User: The target is a putative pre-16S rRNA nuclease from Pseudomonadota.

Target sequence: MPEIQASHATGRHGAGQPTIGVVMGFDFGEKLIGVAIGNTLTASARALQSVRAERREAKFEAIARLIAQWEPVQLVVGLPLSREGEEQLRSTQARRFANQLHGRFKLPVALVDERYTSRAAEDAGAADVDAESARLILEQYLHTHH

Starting minibinder: PDDEKEKMKAINFVRKLPIDKAFKPVIEMLKKAVERKNDDLIKDFLKILSKLIKSVSSENRKELYSVVYSLPEEFREKFFELIQ

All structures and binding outcomes here are computed, not measured.

The first candidate is Ile11Leu+Lys47Ser. Binder Ile11 rests against target Gly21, Asn39 and Leu41, while binder Lys47 hydrogen-bonds to target Thr42's backbone. How would you describe the impact on binding?

Model: Strongly negative, the predictions suggest. No reliable bound arrangement emerges. Leucine's different branching may fit poorly, or serine may be too short to reach Thr42, but the two effects cannot be separated. The starting design remains the baseline.

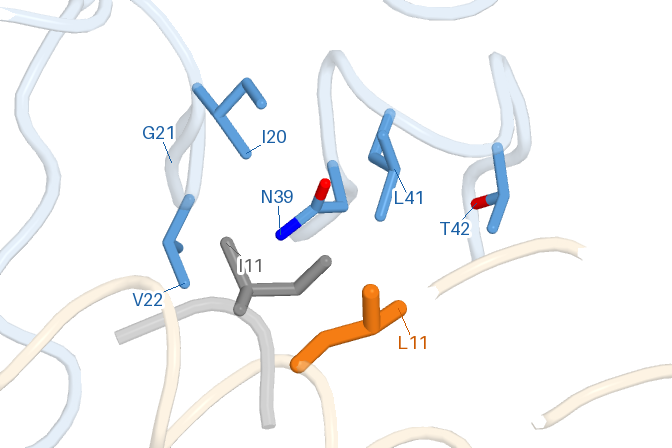
Ile11Leu near target Gly21, Asn39 and Leu41, with the old side chain gray, the new one orange and target residues blue. The close-ups each come from a single predicted structure, whose polar contacts are dashed; the text counts only contacts that most of the models share.

User: Lys54His+Ser55Arg changes two binder loop residues with no consistent target contact. How does predicted affinity change?

Model: Predicted affinity rises, making this the baseline. Neither new residue settles against the target, but binder Arg15 gains a salt bridge to target Glu71, so the benefit may be indirect.

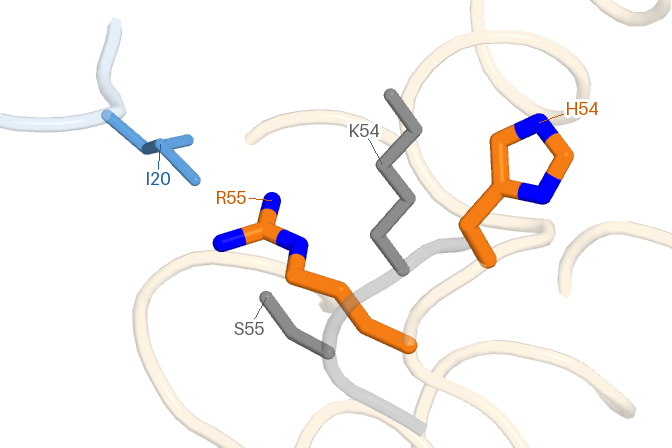
Lys54His+Ser55Arg, shown with target Ile20.

User: In Ile11Val+Arg36Glu+Tyr69Arg, only Ile11 starts with steady contacts, to target Gly21, Val22, Asn39 and Leu41. Does this candidate hurt binding?

Model: Yes, it hurts predicted binding badly and is dropped. The complex becomes uncertain. A smaller side chain at position 11 could matter, as could the charge changes in binder helices 2 and 4; no single mutation can be blamed.

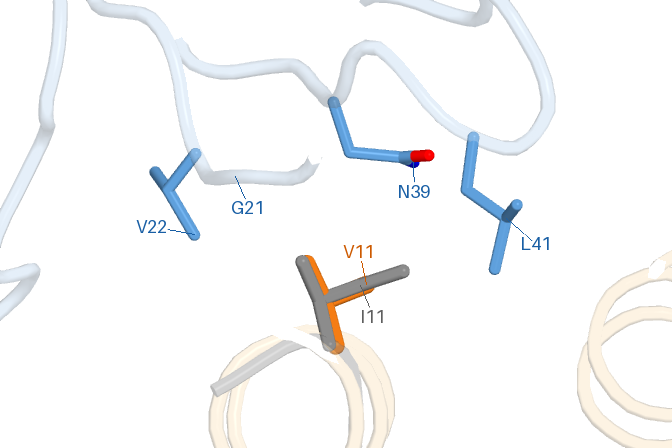
Ile11Val overlaid on the baseline pose, beside target Gly21, Val22, Asn39 and Leu41.

User: Binder Lys5 touches target Gln69 and Trp70, Arg15 pairs with target Glu71 and touches Val73, and Leu52 meets target Leu41. How does Lys5Leu+Arg15Glu+Leu52Pro affect the thermodynamic favourability of binding?

Model: It drops sharply in the prediction, so the baseline stays. The binder finds no dependable placement. Glu15 may repel target Glu71, and proline, lacking a backbone amide hydrogen, may disrupt binder helix 3.

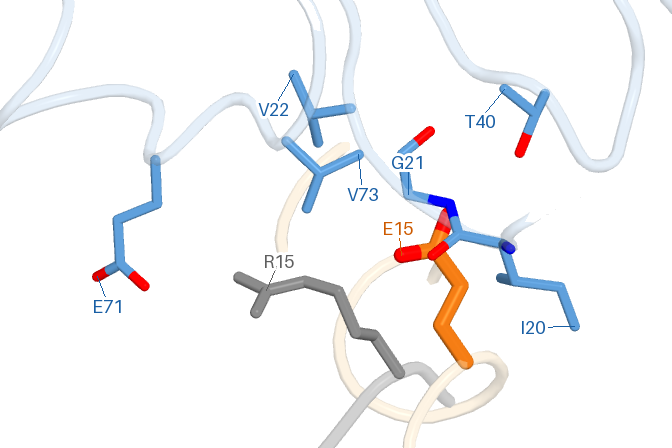
Arg15Glu overlaid on the baseline pose, near target Ile20, Glu71 and Val73.

User: Binder Ile11 contacts target Gly21, Val22, Asn39 and Leu41, Lys51 touches that same leucine, and Arg61 has no regular partner. Does Ile11Val+Lys51Asn+Arg61Gln make the binder less effective?

Model: No, it is predicted to be more effective, and becomes the baseline. Val11 keeps isoleucine's partners, and Asn51 hydrogen-bonds to Leu41's backbone. Binder Val14 and Ile48 also gain contacts with target Leu41 and Thr42, respectively. A closer fit along this target loop may explain the gain. Valine evidently can fit at 11, so its earlier failure probably involves the accompanying mutations.

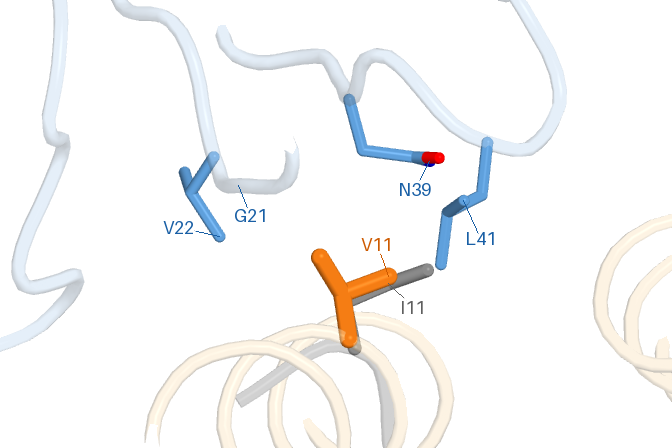
Ile11Val among target Gly21, Val22, Asn39 and Leu41.

User: Binder Lys5 lies against target Trp70, and Asn12 grazes target Val22, Trp70 and Glu71. Can you tell me whether Lys5Arg+Asn12Gln improves or worsens binding?

Model: It worsens predicted binding and is not kept. Arg5 still meets Trp70, and Gln12 hydrogen-bonds to the backbones of Trp70 and Glu71, but binder Val11 loses target Val22. The longer glutamine may gain its bonds at the expense of nonpolar packing.

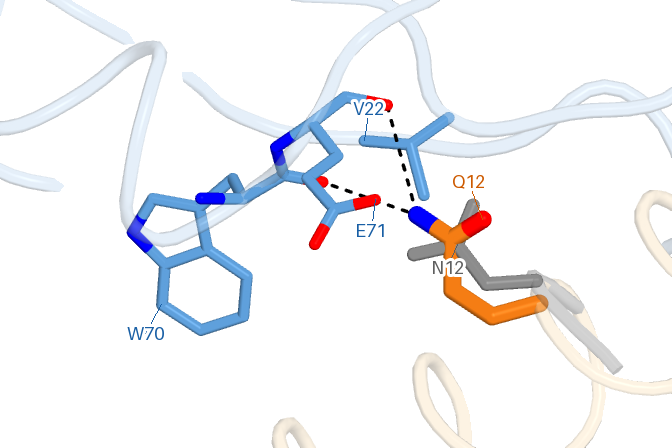
Asn12Gln beside target Val22, Trp70 and Glu71.

User: Pro1Ser changes the binder's first residue, which has no lasting target contact. What is its impact on binding?

Model: Very negative, going by the prediction, so proline stays. No convincing complex forms, and the contacts do not explain why.

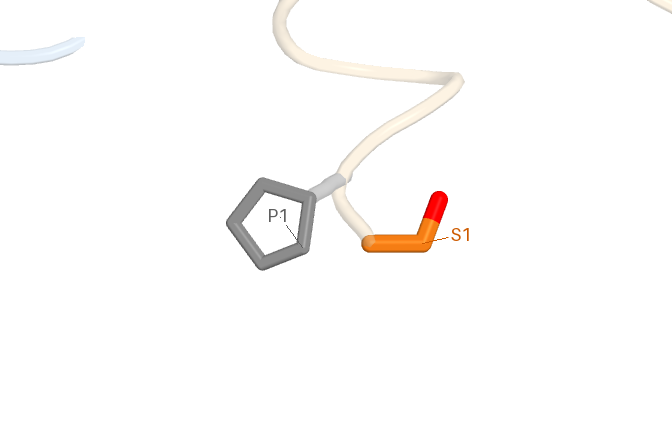
Pro1Ser overlaid on the baseline pose, with no target residue close enough to draw.

User: Lys7, in binder helix 1, sits near target Arg46, another positive charge. Describe the change in predicted affinity from Lys7Val.

Model: Predicted affinity rises, and Val7 joins the baseline. It only brushes target Asn39, while binder Asp44 gains contact with target Thr42. Since valine itself touches so little, relief of charge repulsion is the likely reason.

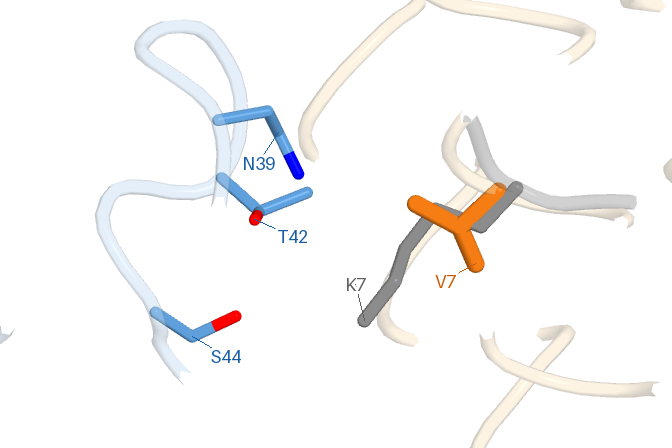
Lys7Val with target Asn39, Thr42 and Ser44.

User: Val7Ile+Val11Ala+Asp44Leu changes both those binder residues, plus Val11, which nestles against target Gly21, Val22, Asn39 and Leu41. Does it hurt binding?

Model: Yes, predicted binding suffers severely, and the baseline stands. There is no trustworthy pose to inspect. Alanine may be too small to fill valine's place, though either larger residue at 7 or 44 could also interfere.

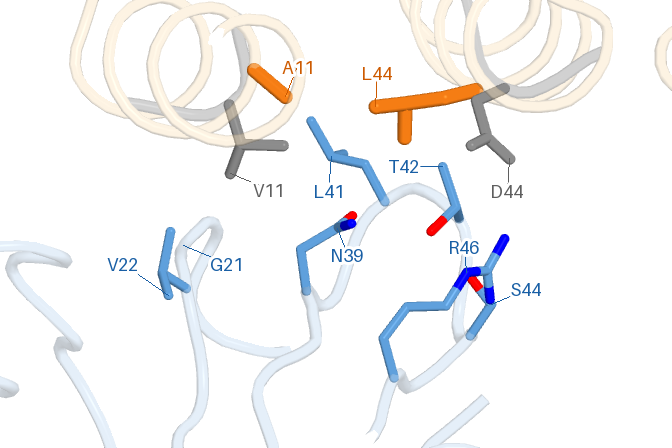
Val11Ala+Asp44Leu overlaid on the baseline pose, near target Val22, Asn39, Leu41 and Thr42.

User: Binder Asn51 touches target Leu41 and bonds to its backbone; binder Lys78 has no stable target contact. How does Asn51Lys+Lys78Phe affect the favourability of binding?

Model: It is essentially unaffected in the prediction, so the baseline is retained. Lys51 leans on Leu41 without the hydrogen bond, and binder Asn12 loses a bond it makes in the baseline to target Trp70's backbone. Neither bond seems indispensable.

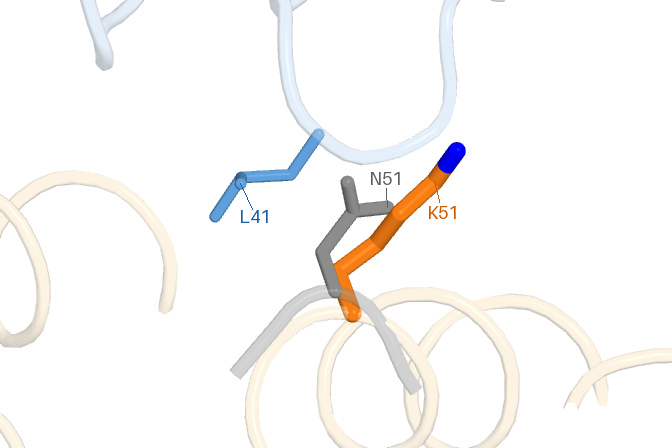
Asn51Lys beside target Leu41.

User: Binder Glu4 lies against target Arg46 and Trp70, while binder Ala22, in helix 2, makes no steady contact. Does Glu4Val+Ala22Gly render the binder less effective?

Model: No, more effective by prediction, and both mutations enter the baseline. Val4 keeps both partners, Gly22 gains none, and binder Arg15 loses its salt bridge to target Glu71. Valine may better suit the tryptophan ring and arginine's hydrocarbon stem, although a contribution from glycine cannot be excluded.

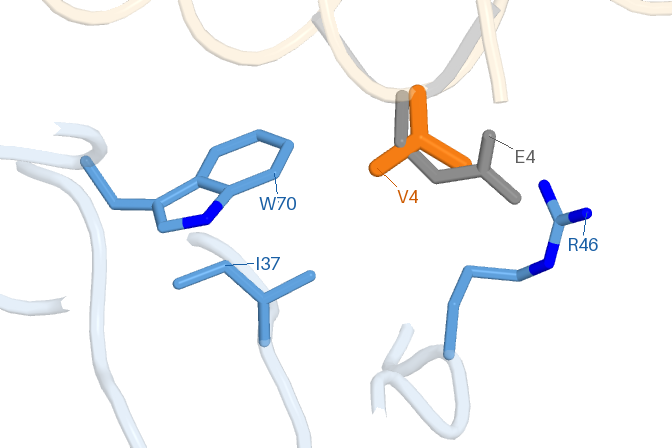
Glu4Val with target Ile37, Arg46 and Trp70.

User: In binder helix 3, Ser50 has no regular partner and Leu52 skims target Ile20 and Leu41. Does Ser50Gly+Leu52Val improve or worsen binding?

Model: Neither; it looks neutral in the prediction and is not adopted. Val52 makes the same glancing contacts and Gly50 adds none, suggesting that these side chains are peripheral.

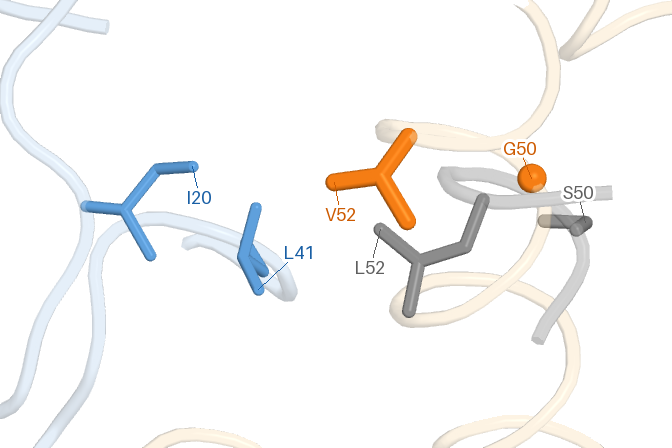
Ser50Gly+Leu52Val, shown with target Ile20 and Leu41.

User: Met8, in binder helix 1, spans target Val22, Ile37, Gly38, Asn39 and Trp70. How would you describe the impact of Met8Asp?

Model: Heavily negative for predicted binding, so methionine stays. Asp8 retains Val22 and Trp70 and forms a salt bridge with target Arg46, but loses the strand from Ile37 to Asn39. A short, charged side chain probably covers this largely nonpolar patch poorly and pays a price for shedding water.

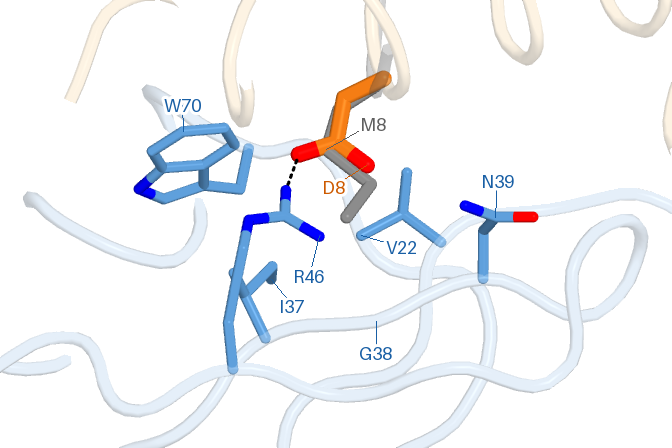
Met8Asp among target Val22, Ile37, Gly38, Asn39, Arg46 and Trp70.

User: Binder Val4 touches target Arg46 and Trp70, and Asn51 bonds to target Leu41's backbone. What happens to predicted affinity with Val4Glu+Asn51Val?

Model: Predicted affinity falls, leaving the baseline in place. Glu4 keeps both partners, adds target Ile37 and forms a salt bridge with Arg46, while Val51 loses the hydrogen bond and scarcely reaches Leu41. Partly burying a charge, loosening the hold on that loop, or both may be responsible.

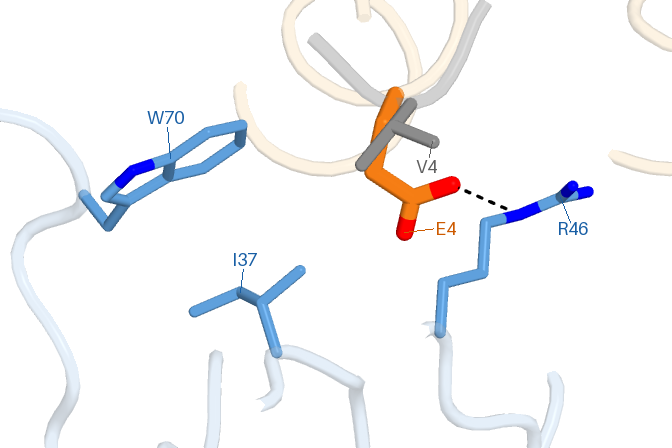
Val4Glu beside target Ile37, Arg46 and Trp70.

User: Binder Lys47 and Asn51 hydrogen-bond to the backbones of target Thr42 and Leu41, respectively. Does Lys47Arg+Asn51Ile hurt binding?

Model: Yes, modelled binding weakens, and the candidate is set aside. Arg47 preserves lysine's interactions, while Ile51 touches Leu41 without the hydrogen bond. Lysine at 51 also lacks that bond yet is tolerated, so the trouble may be isoleucine's branched, nonpolar shape, or arginine's bulk at 47.

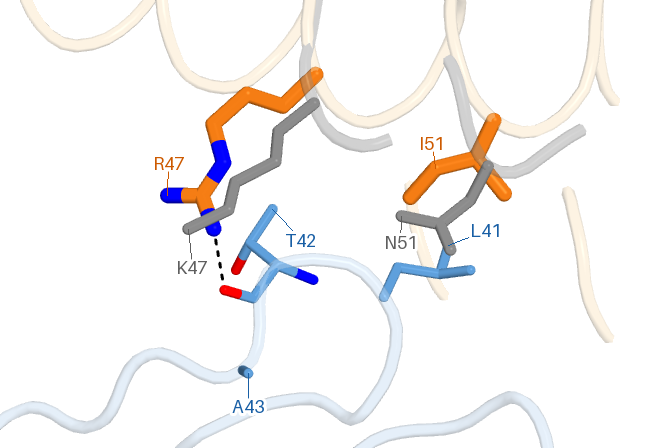
Lys47Arg+Asn51Ile along target Leu41, Thr42 and Ala43.

User: Binder Val4 meets target Arg46 and Trp70, and Met8 covers target Val22, Ile37, Gly38, Asn39 and Trp70. How is the favourability of binding affected by Val4Asp+Met8Phe?

Model: It goes down steeply in the prediction, and neither mutation is kept. Asp4 forms a salt bridge with Arg46 but loses Trp70, Phe8 retains all of methionine's partners, and binder Arg15 pairs with target Glu71 again. Lost packing at 4 or an awkwardly rigid ring at 8 could outweigh those salt bridges.

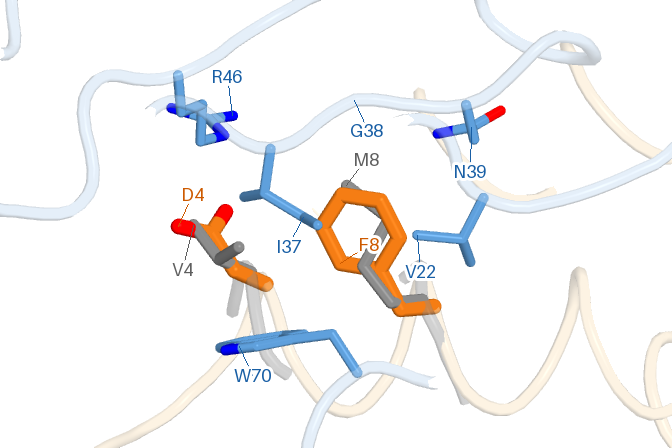
Val4Asp+Met8Phe with target Val22, Ile37, Gly38, Asn39, Arg46 and Trp70.

User: Which design is best overall?

Model: The baseline established by Glu4Val+Ala22Gly. Relative to the start, it carries Glu4Val+Lys7Val+Ile11Val+Ala22Gly+Lys51Asn+Lys54His+Ser55Arg+Arg61Gln and is predicted to bind far better, with a confidently modelled interface.

Its sequence: PDDVKEVMKAVNFVRKLPIDKGFKPVIEMLKKAVERKNDDLIKDFLKILSNLIHRVSSENQKELYSVVYSLPEEFREKFFELIQ

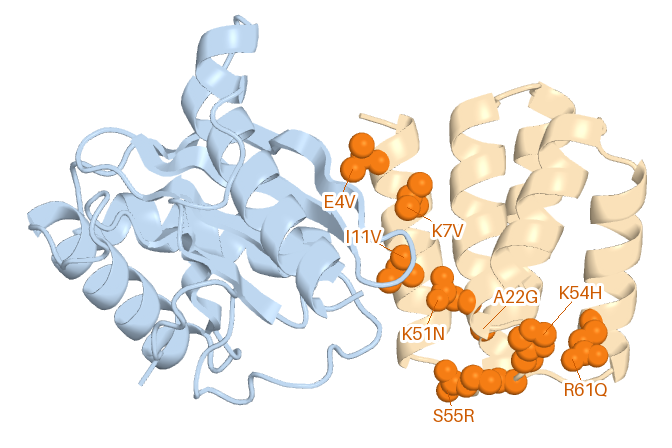
The whole final complex, with the target pale blue, the binder pale orange and side chains that differ from the start as orange spheres.

User: What does this target want from a binder?

Model: The predictions favour a largely nonpolar face on binder helix 1. At its centre, flexible Met8 covers target Val22, Ile37 to Asn39, and Trp70. Position 11 suits valine or isoleucine against target Gly21, Val22, Asn39 and Leu41. Near target Arg46, the favoured design has uncharged valines at 4 and 7. Further along, binder Val14 and Arg15 contact target Ile20, and binder Lys16 pairs with target Glu71.

Binder helix 3 holds the target's Leu41 and Thr42 loop through Ile48 packing and hydrogen bonds from Lys47 and Asn51 to the backbone. Candidates with asparagine or lysine at 51 fare better than those with valine or isoleucine.

The clearest things to avoid in the binder, each isolated by a single mutation, are aspartate at 8, lysine at 7 and, for unexplained reasons, serine at 1. Leucine or alanine at 11, acids at 4 or 15, phenylalanine at 8 and proline in helix 3 are suspect, but only from combined changes. Overall, the predictions favour preserving close nonpolar packing over adding salt bridges or hydrogen bonds.